# Nanobody mutants against a Nif11 domain-containing protein

The target is a bacterial Nif11 domain-containing protein.

Target sequence: MLIQEILTKTGESTQSIVREHLMLQGFAKQSRYQAECALFEKKYGCTLDQFKQQLSVKEQENFVAEDDLLDWEYASAALEWWNDCLKSLRHVA

Starting nanobody, numbered sequentially along the chain: EVQLVESGGGLVQTGGSLRLSCTASGSISSIKNMGWYRQVPGTQYELVAGINKKGRTIYEDSVKGRFTISRDNAKNTLYLQMNSLKPEDTGMYYCAGLTRSTVFDSWGQGTQVTVSS

Structure prediction before any mutation:
């Protein structure tokens, strides 16, 4: 029996299938971005906020650190978004 | 209950652009997270772009730099500007808001985006 036939026989709605797919994507994305944030914290020995403050007061250019700041800020934003998404998907009335 | 209606899809050549719109029947200003989702041909739905109520945005890796999500709370509309389209962007695109009471208040038919080579 094909997986598609099983899903049809169980009567799952499209919304239910989308919710399941987004939860699976969400767990993977949460894990990825949490790991990326942790790697930056280990690399620089500080929090993102501390790192931003350190770079904002320095005059010397540091292209590696400035590029890392952009990646770290994105990972932090993405982690927040997926955390909220997973919370909403798991808590459905 | 907020109803969402997607529009703006169509057939476009590789390298072309489309702008998707998602109009809500009520206020979207209190919706914490909104996003554009697409069904990847064959198997799954994936988030393409998301935006929270503070305006922070996220994008799937394959669309970063090409797609731009935005929301206009005054018009209760969510947008997705899609530039430099590729055949792999082909799919059915849906918009949705995430709330505590429902995940997706309305799933219309979506809007089809087809990118030919």

All structures and changes in binding described here come from computer prediction, not laboratory measurement.

## CDR2 and its neighbours

The first mutant is K32W+G50A. The binder's Lys32, in CDR1, packs against the target's Asp84 and forms a salt bridge with it, while Gly50, in CDR2, grazes the target's Trp81. The result is a far looser predicted binder than the parent, here the starting design. It has no reliable pose. Losing the charge pair or crowding position 50 could each be responsible.

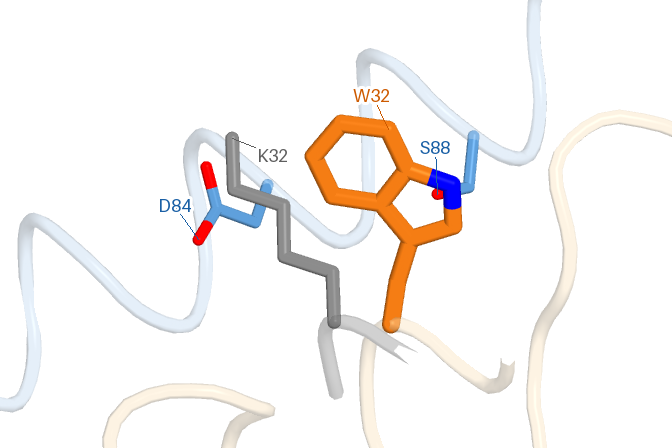
K32W near the target's Asp84 and Ser88, with the old side chain gray, the new one orange and target residues blue. The close-ups each come from a single predicted structure, whose polar contacts are dashed; the text counts only contacts that most of the models share.

I51P+R56N changes two CDR2 residues. Ile51 lightly brushes the target's Trp81, and Arg56 lies against its Ala77 and pairs with its Glu80. Checked in silico, this looks like a large downgrade. The model cannot place the mutant with confidence. Proline may distort the backbone, and asparagine lacks arginine's reach and charge.

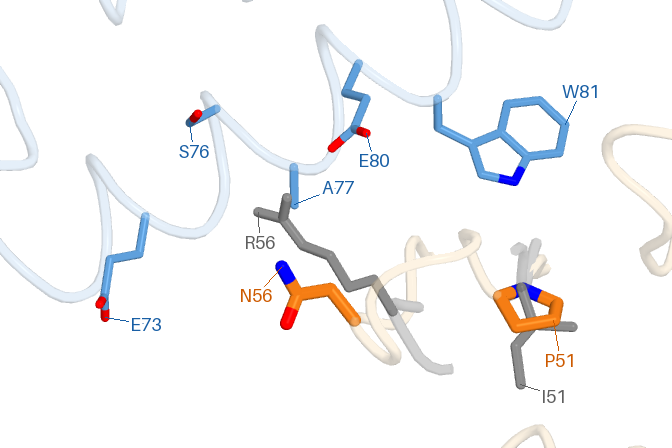
I51P+R56N laid onto the parent's pose, near the target's Ala77, Glu80 and Trp81.

R56K+Y59E replaces the same arginine along with Tyr59, which makes a backbone hydrogen bond to the target's Tyr74. Prediction places it below the parent, and its pose is uncertain. Lysine preserves the positive charge at 56, so that charge alone does not appear sufficient to sustain this mutant.

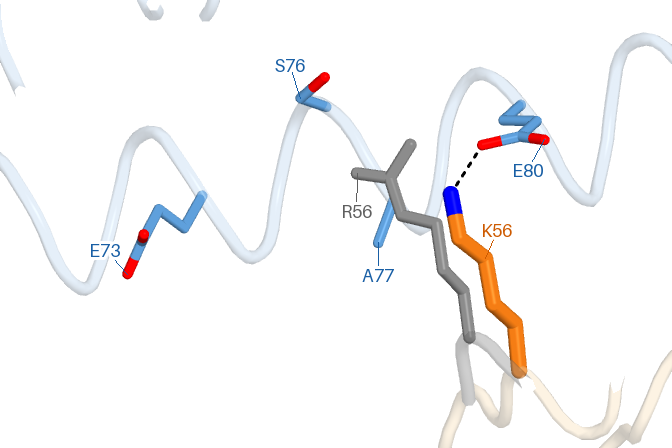
R56K among the target's Glu73, Ser76, Ala77 and Glu80.

I51L+Y59T revisits the binder residues that meet the target's Trp81 and Tyr74, respectively. Predicted affinity stands below the parent's, again without a dependable pose. Both mutants that replace Tyr59 lose ground, so its ring may support the local structure, though it never changes alone.

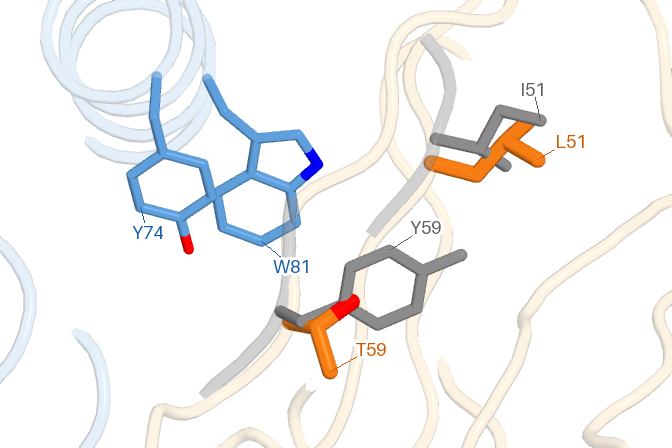
I51L+Y59T with the target's Tyr74 and Trp81.

G50N+L98M alters the glycine beside the target's Trp81 and the CDR3 leucine that rests on its Cys85. The mutant is expected to bind far more loosely than the parent, and no trustworthy pose emerges. Leucine to methionine is chemically mild, so suspicion leans toward the added side chain at 50. The starting design remains the parent.

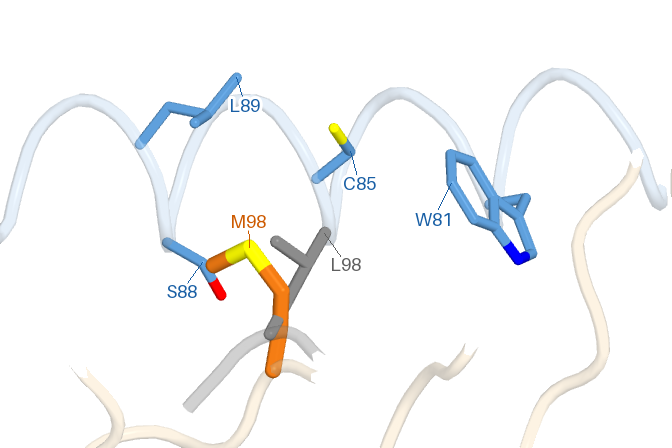
L98M laid onto the parent's pose, near the target's Trp81, Cys85, Ser88 and Leu89.

## CDR3 and the target's C-terminal end

V103G removes a CDR3 side chain that packs against the target's Val92. In silico it looks like a large upgrade, and it becomes the parent. Gly103 keeps no consistent contact with the target, and the salt bridge from the binder's Arg56 to the target's Glu80 disappears, so that pair is evidently dispensable. The contacts do not explain the gain. Glycine may let CDR3 adopt a shape that valine hinders.

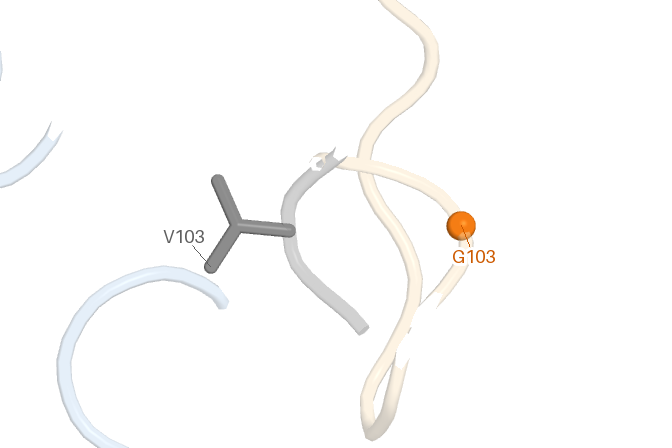
V103G, with the old binder laid onto the new pose and no target residue close enough to draw.

S101G trims a nearby CDR3 serine that only skims the target's His91 and Ala93. The calculation puts it about level with the parent, which is retained. Gly101 keeps just a faint contact with Ala93, suggesting that the serine contributes little against this terminal loop.

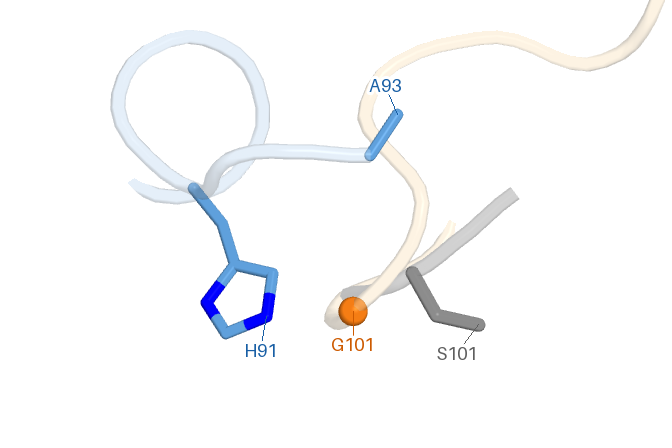
S101G beside the target's His91 and Ala93.

L98F+S101T changes that serine together with Leu98, which now packs against the target's Cys85 and Ser88. Predicted affinity stands above the parent's, and both mutations are carried forward. Phe98 retains those contacts and adds the target's Trp81 and Leu89, while the binder's Thr99 gains a backbone hydrogen bond to Ser88. Thr101 merely brushes the target's His91. The larger ring plausibly covers more of this largely nonpolar helix face, although the two mutations are not tested separately.

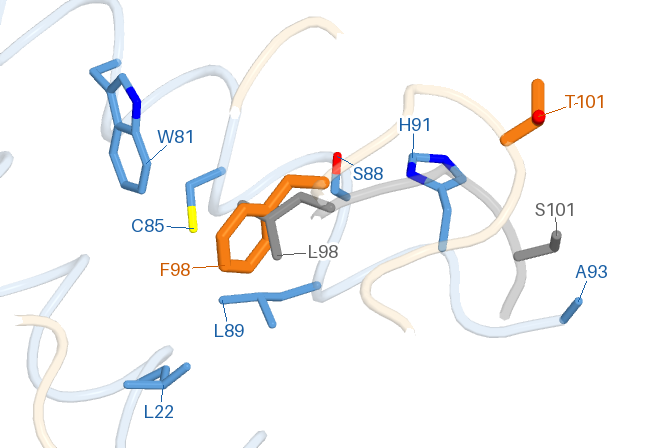
L98F+S101T with the target's Trp81, Cys85, Ser88, Leu89 and His91.

G50T+G103Y gives side chains to two binder glycines, one at the edge of the target's Trp81 and the other now in slight contact with its Ser88 and His91. The result is a far looser predicted binder than the parent, with no reliable pose. Either site may lack room: earlier mutants at 50 also fall back, and the model prefers glycine even to valine at 103.

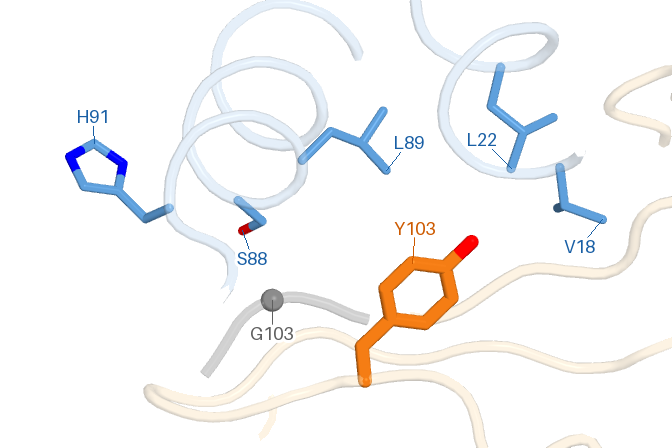
G103Y laid onto the parent's pose, near the target's Val18, Leu22, Ser88, Leu89 and His91.

## Around the target's Trp81

N33A+N52F replaces two asparagines. Asn33, in CDR1, packs against the target's Trp81 and hydrogen-bonds to it, whereas Asn52, in CDR2, scarcely reaches it. Checked computationally, the pair looks like a large downgrade, and its placement is uncertain. Alanine cannot make the side-chain hydrogen bonds that asparagine can, and phenylalanine may crowd the tryptophan.

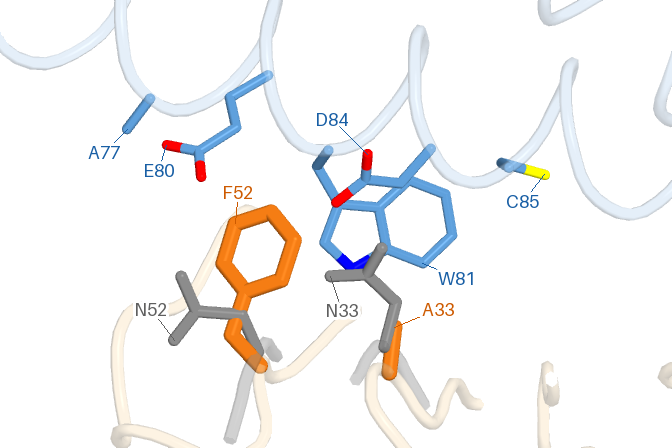
N33A+N52F near the target's Glu80, Trp81, Asp84 and Cys85.

N33R+S106G changes Asn33 again, along with a CDR3 serine that grazes the target's Gln15. Prediction places it below the parent. Arg33 still packs against the target's Trp81, and it adds a salt bridge to Asp84 and hydrogen bonds to that residue's backbone and to Ser88. It loses the hydrogen bond to Trp81, however, and Gly106 has no lasting contact. That bond may be worth more than the new ones, or glycine may loosen CDR3. Extra polar contacts do not guarantee a better prediction.

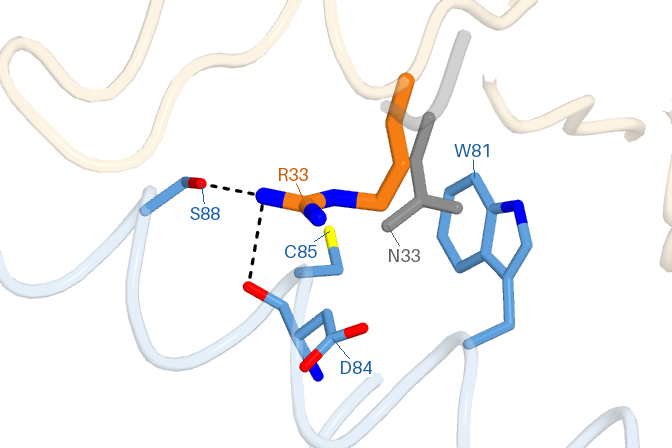
N33R with the target's Trp81, Asp84, Cys85 and Ser88.

I51Y+R56W puts aromatic rings in place of Ile51, which brushes the target's Trp81, and Arg56, which rests on its Ala77. Predicted affinity stands far below the parent's. Tyr51 remains marginal to the interface, Trp56 meets the target's Glu73 and Ala77, and the binder's Lys54 pairs with the target's Glu80. Meanwhile Asn33 loses its hydrogen bond to Trp81, and framework Tyr37 and Tyr45 lose their packing against the target's Val18 and Ile17, respectively. The added bulk seems to shift the binder at the expense of distant contacts.

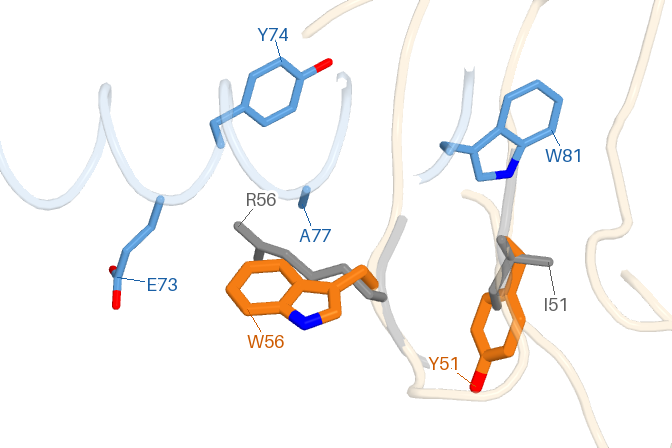
I51Y+R56W near the target's Glu73, Tyr74, Ala77 and Trp81.

## Loop contacts along the target's helices

F104W enlarges a CDR3 ring that lies against the target's Val18 and Leu89. The mutant is predicted to bind about as tightly as the parent, which stays in place. Trp104 makes no persistent contact, so the phenylalanine's packing here is probably not essential.

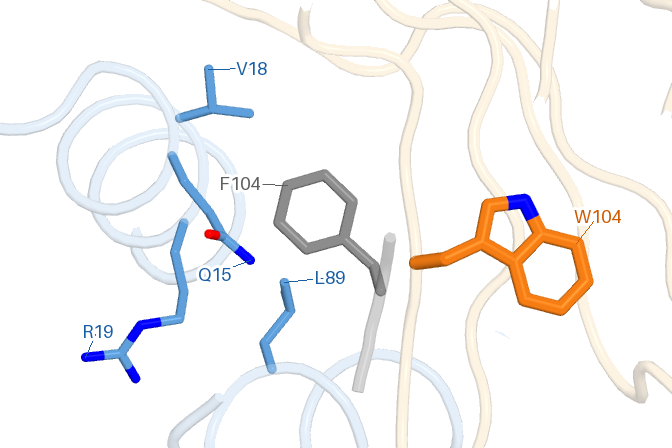
F104W near the target's Gln15, Val18, Arg19 and Leu89.

N52D+R100A alters two lightly engaged residues: Asn52 by the target's Trp81, and CDR3 Arg100 by its Ser88 and His91. In silico it looks like a wash and is not kept. Asp52 has no stable contact, while Ala100 packs against the target's Asp84 and Lys87. The binder's Lys32 gains a salt bridge to the target's Glu80, Asn33 swaps its hydrogen bond from Trp81 to Asp84, and Ile58 trades Trp82 for Tyr74. Tyr37 loses the target's Val18. These gains and losses may simply cancel.

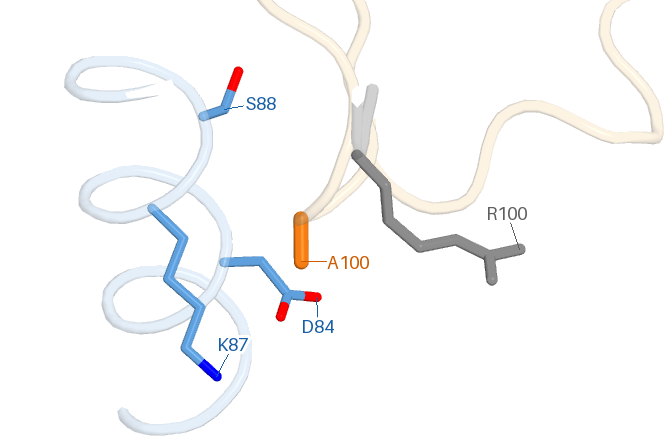
R100A beside the target's Asp84, Lys87 and Ser88.

K32R+G50L changes the lysine paired with the target's Asp84 and the glycine next to its Trp81. The calculation puts it below the parent, and in a different pose. Arg32 now forms a salt bridge with the target's Glu66, hydrogen-bonds to the backbone of Leu55 and packs against both, as well as Leu69. Leu50 meets the target's Leu70, Glu73 and Tyr74. Since arginine keeps the charge at 32, a likelier cause is that leucine does not fit beside Trp81, consistent with the other mutants at 50.

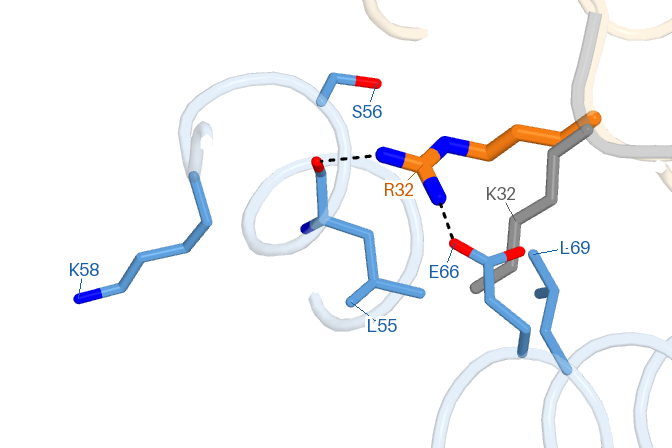
K32R, with the old binder laid onto the new pose, near the target's Leu55, Glu66 and Leu69.

T57A+T102K replaces a CDR2 threonine that skims the target's Tyr74 and a CDR3 threonine that skims its His91. Predicted affinity stands above the parent's, and both mutations are kept. Ala57 still only grazes Tyr74, and Lys102 lightly touches the target's His91 and Ala93. The new contacts arise elsewhere: the binder's Ile51 makes a backbone hydrogen bond to the target's Trp81, and Ile58 packs against Tyr74. CDR2 may be settling more closely, but neither mutation can be credited individually.

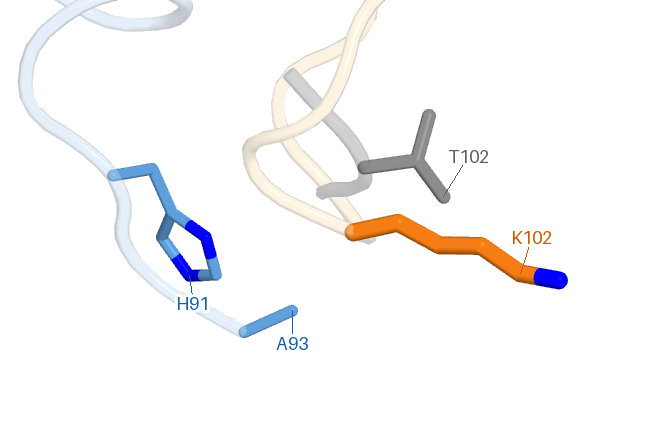
T102K beside the target's His91 and Ala93.

## What the target wants from a binder

The best design carries T57A+L98F+S101T+T102K+V103G. It is predicted to bind far better than the starting nanobody, with a confidently modelled interface.

Final sequence: EVQLVESGGGLVQTGGSLRLSCTASGSISSIKNMGWYRQVPGTQYELVAGINKKGRAIYEDSVKGRFTISRDNAKNTLYLQMNSLKPEDTGMYYCAGFTRTKGFDSWGQGTQVTVSS

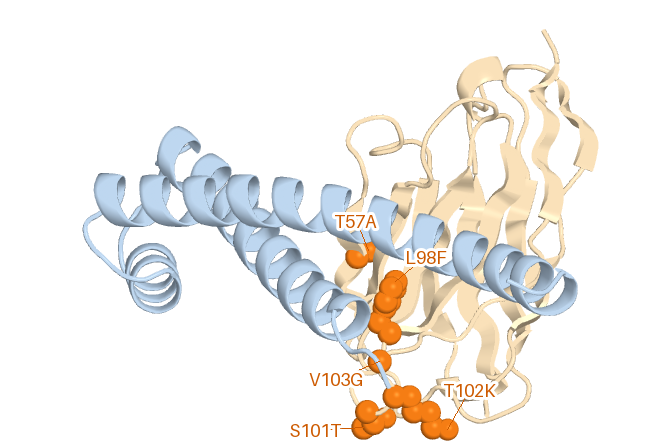
The final complex, with the target pale blue, the binder pale orange and side chains that differ from the start as orange spheres.

The predictions favor a binder that surrounds the target's Trp81. A small polar side chain, Asn33, hydrogen-bonds to it, as does the backbone of Ile51, and the nonpolar Leu47, Ile58 and Phe98 pack against it. The ring at 98 also covers the target's Cys85, Ser88 and Leu89. Nearby, the binder's positive Lys32 and Arg100 pair with the target's Asp84, although Arg100 appears replaceable.

The framework supplies much of the remaining surface. Its aromatic Tyr37, Tyr45 and Trp107 cover the target's helix from Gln15 to Leu22, and its acidic Glu60 and Asp61 pair with the target's Lys29 and Arg32. These positions are never mutated, so their importance is inferred from contacts alone.

The clearest preference is for glycine at binder position 103, the only gain traced to a single mutation. The predictions also favor keeping Gly50 and avoiding replacements at 33, 51, 56 and 59, especially proline or bulky rings in CDR2. Every mutant at these five positions falls below its parent, though each includes a second mutation. Positions 101 and 104 look more tolerant. New salt bridges alone are a poor guide, and the model seems to prefer changes that preserve the fit around the target's Trp81.